Designing a minibinder against a DUF6916 protein

The target is a DUF6916 domain-containing protein from Alphaproteobacteria, and the sequence used here may represent a single domain of it.

Target sequence: MLLLKPEDFEAWVGKQVRVATIPHAVEVTLVEVKRANYVHDLRDPFSLFFESPLGVSLIDGNYEFDCGKGGPHVIAITQLKPQGDRRVYQAVFN

The binding site combines loops and strands. One target loop presents T21, I22 and P23, while a second runs from G55 to D60 and leads into a strand carrying N62, Y63 and E64. The target's V74 lies nearby, also in a strand.

Starting binder, 81 residues: VSREELRELLSGRFPASEESLEAAAARGRAKVEEHRAEIEALLEELRRRVGDPNLIPIAQPFVERRDGKPYPQLRLGFMSQ

Computed backbone of the complex, before any changes:
Amino acid sequence: MLLLKPEDFEAWVGKQVRVATIPHAVEVTLVEVKRANYVHDLRDPFSLFFESPLGVSLIDGNYEFDCGKGGPHVIAITQLKPQGDRRVYQAVFN
Amino acid sequence: VSREELRELLSGRFPASEESLEAAAARGRAKVEEHRAEIEALLEELRRRVGDPNLIPIAQPFVERRDGKPYPQLRLGFMSQ
Repeated sequence: MLLLKPEDFEAWVGKQVRVATIPHAVEVTLVEVKRANYVHDLRDPFSLFFESPLGVSLIDGNYEFDCGKGGPHVIAITQLKPQGDRRVYQAVFN
Repeated sequence: VSREELRELLSGRFPASEESLEAAAARGRAKVEEHRAEIEALLEELRRRVGDPNLIPIAQPFVERRDGKPYPQLRLGFMSQ
């Protein structure tokens, strides 16, 4: 079992990432990999932030994202307050 | 600390069930593919009933956790042009 690290996602920042919806996949953008201050030496906590147009809305849950080293990965996201004309989602890795 | 709080904390903090989540995602993908034509037909019927050409119904496969166990789900959503 591979523990995911922020380095595993940095190459995808700024790129569109596919999420397999029906009938066609939707694309979101990975906009930021944000490291938190270390809370525990055994972990490297970080967040991924994704954006979508307002016309795409992913409810909170675990989705298969086509991004990150060794992907695809099943990533839990939470939809945050929209920013302007964009929906924003956060995935927290502790 | 309740048992539910501890389970929630550990579930959100440990990718140890990543294969379990991936297995659930694979089961969900297989179910979707098995019924893909029916799902698409239902979405097309919904599109006609909504009548707004700017709203495209989509089905969103995802995995929900209940009592620490993953369950594949399919949720209706919309995409706009």

The binder meets this site mainly with its second helix and first strand. The helix gathers hydrophobic side chains around target I22, and the strand makes backbone hydrogen bonds to target I22 and N62. All structures and outcomes here are computed predictions, untested by experiment. Each round makes one or more swaps in the baseline, meaning the best design so far.

Round 1. Swapping Q to H at position 60, in the binder's first strand, is predicted to be damaging. In the baseline, Q60 rests against target T21 and hydrogen-bonds to the backbone of target S57. Histidine is more rigid and places its polar atoms differently, so it may fit this space poorly, although the variant has no reliable pose to confirm that. The starting design remains the baseline.

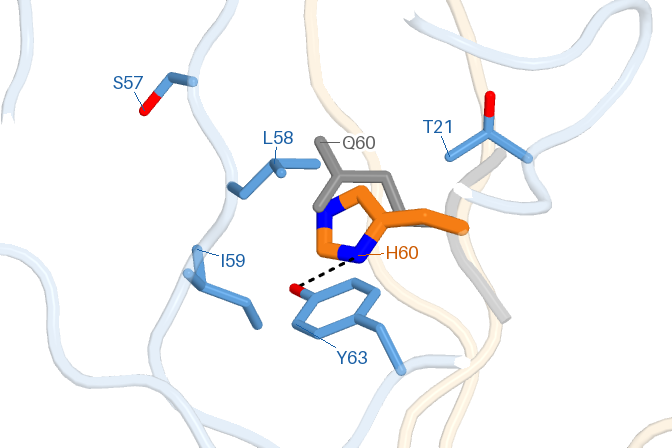
Q to H at position 60, with the old side chain in gray, the new one in orange, and target T21, S57, L58, I59 and Y63 in blue. The close-ups each come from a single predicted structure, whose polar contacts are dashed; the text follows the consensus of the predictions, so the two can differ.

Round 2. R to N at position 36, in the second helix, is also predicted to be damaging. The arginine hydrogen-bonds to the backbone of target P23, whereas the variant cannot be placed with confidence. Asparagine may be too short to reach, and it is generally less comfortable in a helix. R36 stays.

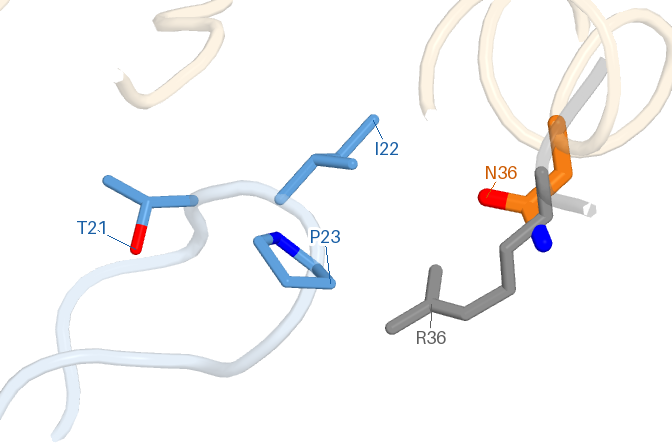
R to N at position 36, beside target T21, I22 and P23.

Round 3. V to I at position 63, in the first strand, is predicted to be tolerated, leaving the design about level with the baseline. The backbone hydrogen bonds to target N62 persist, and the longer side chain now leans on that residue too. Elsewhere, binder M79 gains contact with target V26. The added contacts bring no clear benefit, so V63 is retained.

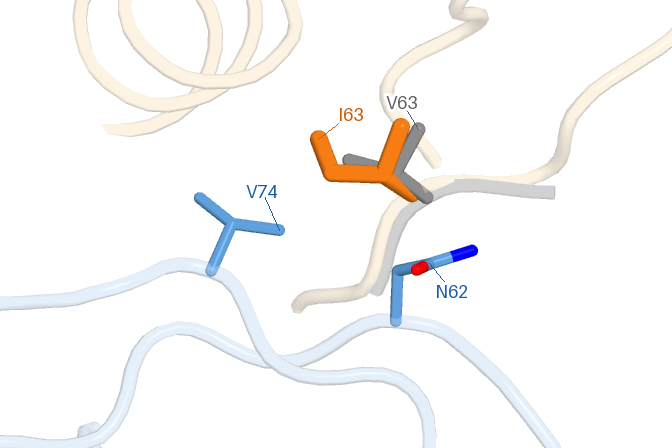
V to I at position 63, with target N62 and V74.

Round 4. K to F at position 31, in the second helix, is predicted to be advantageous. Neither residue keeps a steady contact with the target, so the contacts do not explain the gain. An effect on the binder's own packing is one possibility. F31 enters the baseline.

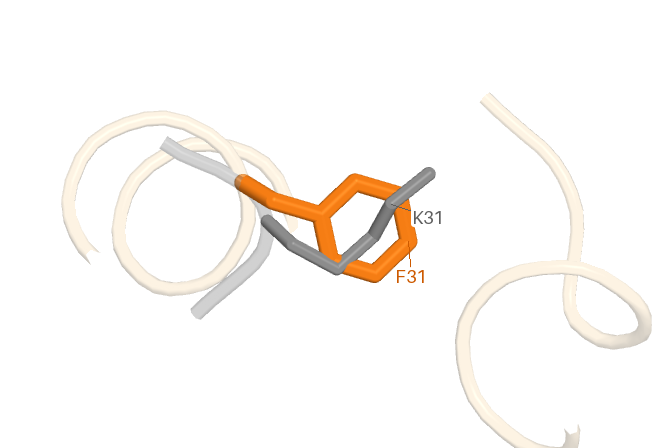
K to F at position 31, with no target residue near enough to be drawn.

Round 5. F to I at position 62 and D to G at position 67 are together predicted to be damaging. Binder F62, in the first strand, lies against target I59 and Y63, while D67 sits in a loop without lasting target contact. No dependable pose emerges. Altered packing, a more flexible loop or both could be responsible, and neither swap is kept.

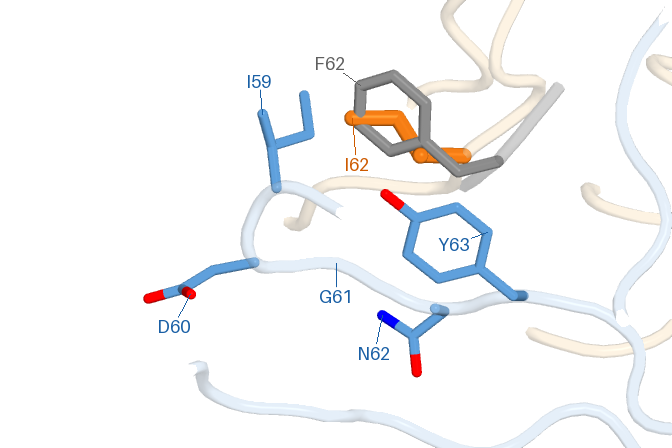
F to I at position 62, facing target I59 through Y63.

Round 6. The swap of Q to L at position 60 is predicted to be damaging. Leucine cannot make glutamine's side-chain hydrogen bond to target S57, and the variant's placement is uncertain. With these neighbouring residues, it apparently gains too little to offset what glutamine provides. The baseline is unchanged.

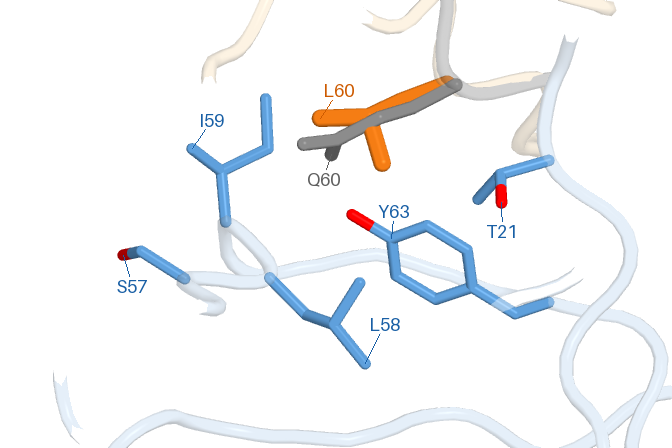
Q to L at position 60, among target T21, S57, I59 and Y63.

Round 7. V to L at position 32, in the second helix, is predicted to be severely damaging. Valine is one of the binder side chains surrounding target I22, and with leucine there is no convincing bound arrangement. Both are hydrophobic, which suggests that this spot has little room for an extra carbon or different branching. V32 stays.

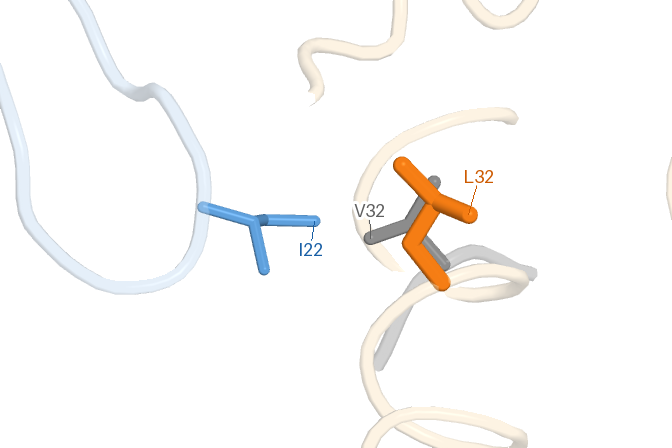
V to L at position 32, beside target I22, with the variant laid onto the earlier design's pose.

Round 8. Combining I to L at position 58 with F to W at position 62 is predicted to be strongly damaging. In the baseline's first strand, I58 touches target T21 and F62 covers target I59 and Y63. The variant has no settled pose. Tryptophan may be too bulky, but its effect cannot be separated from that of the leucine. Both swaps are dropped.

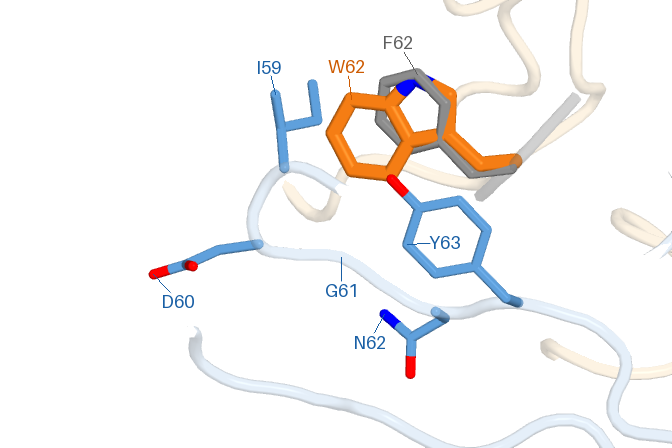
F to W at position 62, overlaid on the earlier pose near target I59 through Y63.

Round 9. A to I at position 59, together with F to E at position 62, is predicted to be very damaging. Binder A59 sits against target I22 and shares a backbone hydrogen bond with it, so a larger side chain could push the chains apart. Glutamate, meanwhile, would bring a charge to the hydrophobic patch of target I59 and Y63. Either could explain why the variant cannot be reliably placed, and the baseline stands.

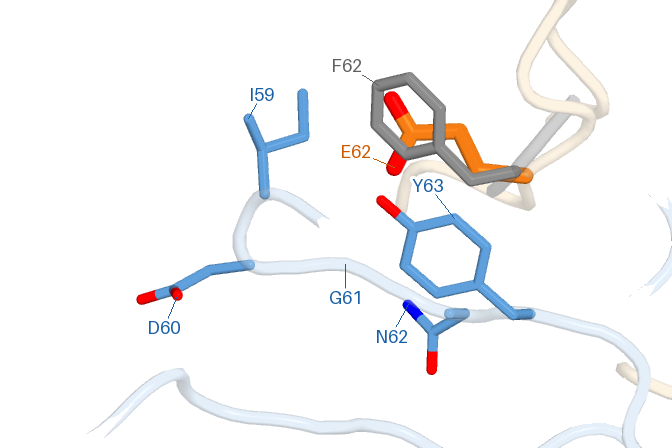
F to E at position 62, with target I59 through Y63.

Round 10. The pairing of I to R at position 39 and I to Y at position 58 is predicted to be severely damaging. Binder I39 reaches from the second helix to target I22, and binder I58 meets target T21. The swaps put a charge into a hydrophobic cluster and a large ring beside the target loop. Without a trustworthy pose, both remain plausible causes, and neither is carried forward.

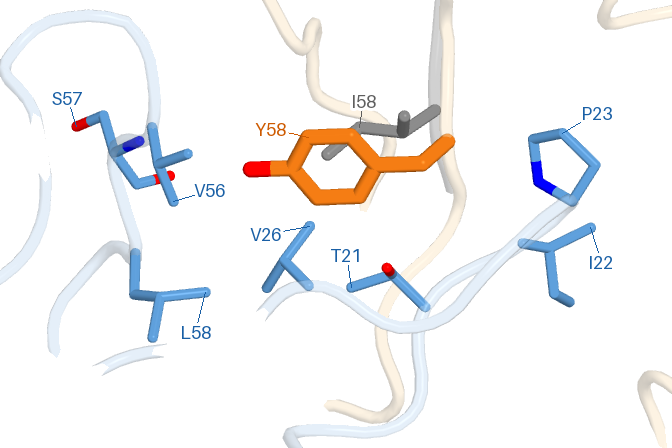
I to Y at position 58, laid onto the earlier pose near target T21, I22, P23, V26 and V56 through L58.

Round 11. On its own, I to E at position 58 is predicted to be strongly damaging. The baseline's contact with target T21 gives way to an uncertain pose, and here a single swap is responsible. A likely reason is that glutamate is costly to shield from water and favors strands less than isoleucine does. The swap is discarded.

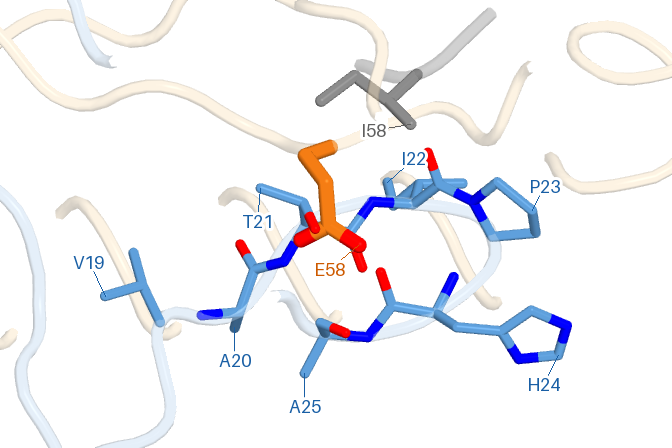
I to E at position 58, superimposed on the earlier pose beside target V19 through A25.

Round 12. Q to F at position 60 is predicted to be highly damaging. A rigid ring replaces the flexible side chain that meets target T21 and S57, and the binder no longer has a well-defined placement. Positions 60 and 62 point to the same side of the binder's strand, so two phenylalanines there may crowd each other. The baseline holds.

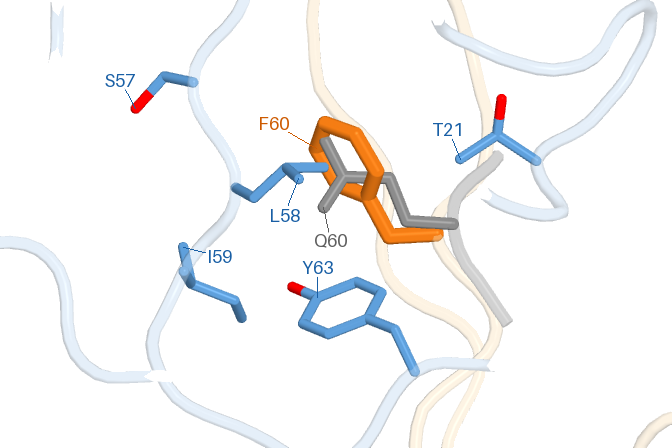
Q to F at position 60, near target T21, S57, I59 and Y63.

Round 13. E to Y at position 40, combined with Q to F at position 60, is likewise predicted to be highly damaging. In this baseline, E40 of the second helix only grazes target I22 and P23. The variant again lacks a reliable pose. Since F60 alone is already very unfavorable, we learn only that Y40 does not rescue it. Neither is kept.

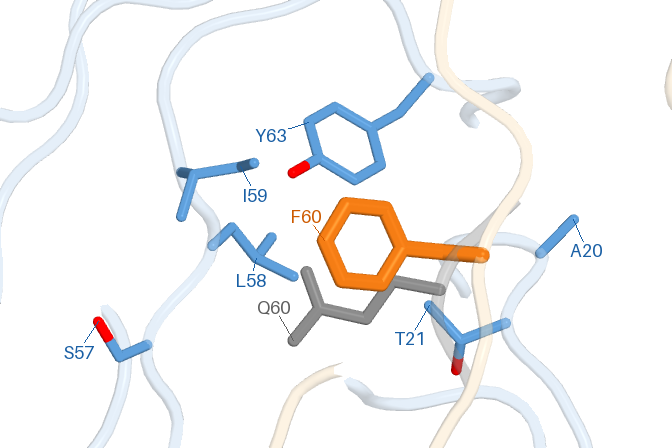
Q to F at position 60, with target A20, T21, S57, I59 and Y63.

Round 14. Q to L at position 60 with F to I at position 62 is predicted to be strongly advantageous. Binder position 60 leaves target T21 and S57 to lie against target I59 and Y63, while I62 keeps the contacts that phenylalanine makes with that same pair. Binder M79 loses its packing against target V56. L60 is damaging beside F62 in round 6, so its value depends on its neighbour. Two medium-sized aliphatic side chains may share this hydrophobic patch in a way that leucine and a ring cannot. Both swaps join the baseline.

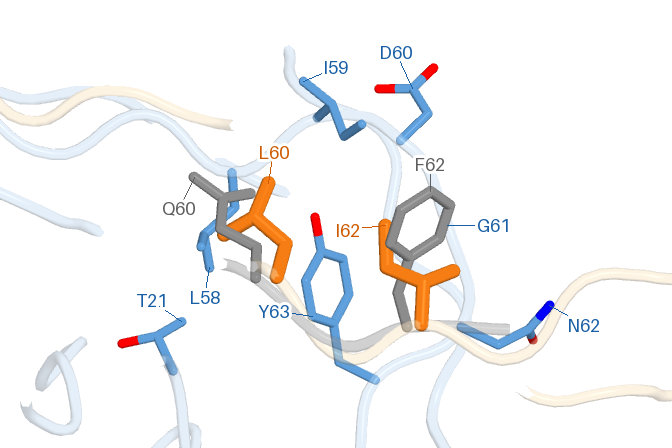
Q to L at position 60 and F to I at position 62, with target T21 and L58 through Y63.

Round 15. Together, E to D at position 40 and V to A at position 63 are predicted to be severely damaging. Binder E40 now rests on target P23, and binder V63 hydrogen-bonds through its backbone to target N62. The variant yields no credible pose. Both swaps shorten a side chain, and aspartate may weaken the helix while alanine weakens the strand, but their shares are unknown. E40 and V63 remain.

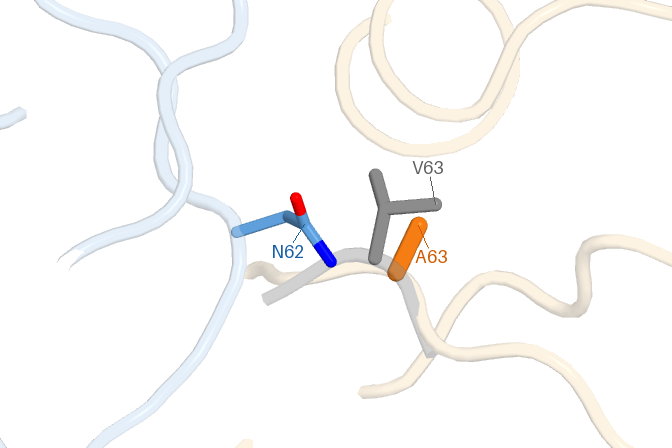
V to A at position 63, laid onto the earlier pose beside target N62.

Round 16. I to Y at position 62 plus M to S at position 79 is predicted to be very damaging. Binder I62 sits on target I59 and Y63, whereas M79, in the second strand, only brushes target V26, G55 and V56. The variant's position on the target is unresolved. A ring next to binder L60 could cause crowding, though losing methionine may also matter. Both swaps are set aside.

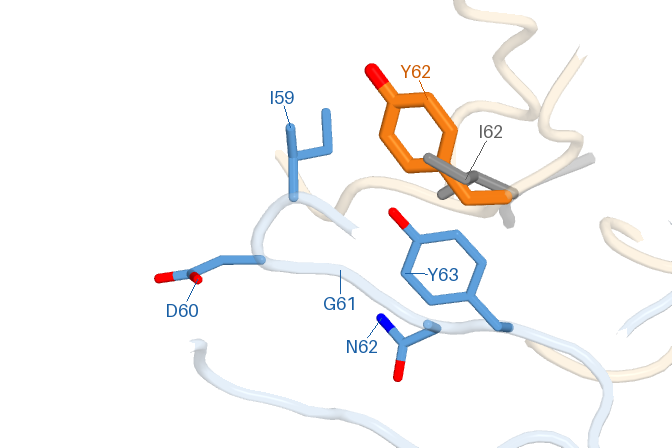
I to Y at position 62, opposite target I59 through Y63.

Round 17. V to F at position 63 is predicted to be strongly damaging. The backbone hydrogen bonds to target N62 survive and the ring adds contacts with target N62 and V74, but binder A25 loses contact with target E64. The bulky ring may gain its local packing by disturbing the fit nearby. The baseline keeps V63.

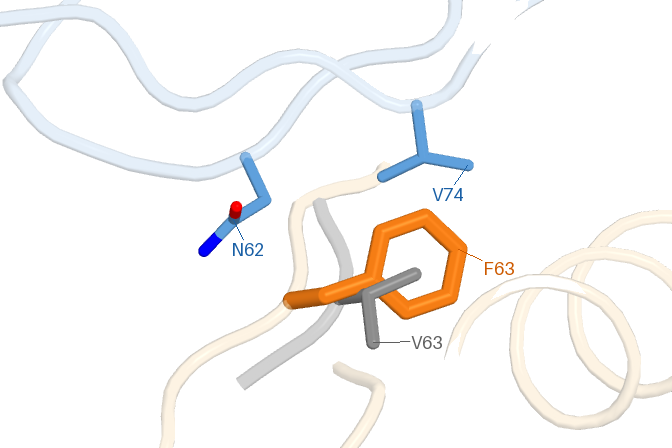
V to F at position 63, next to target N62 and V74.

Round 18. I to V at position 58 and P to A at position 70 are jointly predicted to be advantageous. Where isoleucine rests on target T21, valine only skims target I22 and P23. Position 70, in the binder's second strand, has no steady target contact before or after. Elsewhere, binder M79 settles against target V26 and V56, and binder R36 loses its hydrogen bond to target P23. A smaller side chain or a strand relieved of proline might let the binder seat differently, but neither swap can be credited alone. Both are kept.

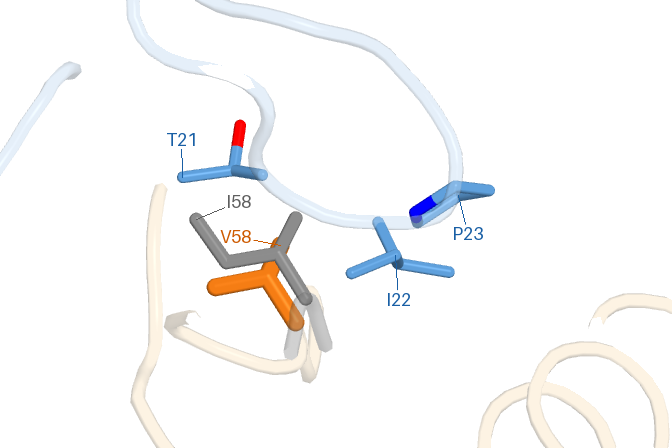
I to V at position 58, with target T21, I22 and P23.

The design from round 18 is the best overall, carrying F31, V58, L60, I62 and A70. It is predicted to be far better than the starting design, and its interface is modelled with confidence.

Final sequence: VSREELRELLSGRFPASEESLEAAAARGRAFVEEHRAEIEALLEELRRRVGDPNLIPVALPIVERRDGKAYPQLRLGFMSQ

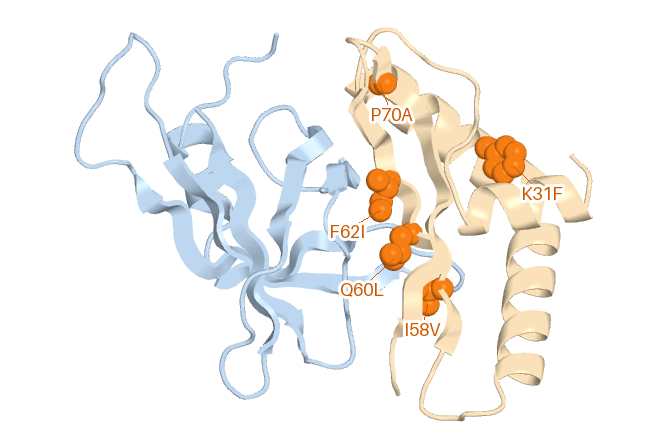
The whole final complex, with the target in pale blue, the binder in pale orange, and side chains that differ from the start as orange spheres.

Against this target, the predictions favor closely fitted hydrophobic side chains at two spots. Target I22 is enclosed by binder V32, I39, L43 and A59, and target I59 and Y63 are best covered by an aliphatic pair, binder L60 and I62, introduced together. Backbone hydrogen bonds from binder A59, V63 and S80 to target I22, N62 and G55, respectively, align the chains. Around this core, binder R29 forms a salt bridge with target E64, binder M79 covers target V26 and V56, and binder L21, E40, P61 and R75 add packing.

The predictions also favor modest beta-branched residues in the binder's first strand, with valine at 58 in the best design and valine or isoleucine at 63. They argue against leucine at 32, glutamate at 58, asparagine at 36 and phenylalanine at 60 or 63. Charged or larger aromatic residues at 62 also look unfavorable, though they appear only in paired swaps. Above all, the predictions favor side chains that fit with their neighbours over those that simply add bulk or contacts.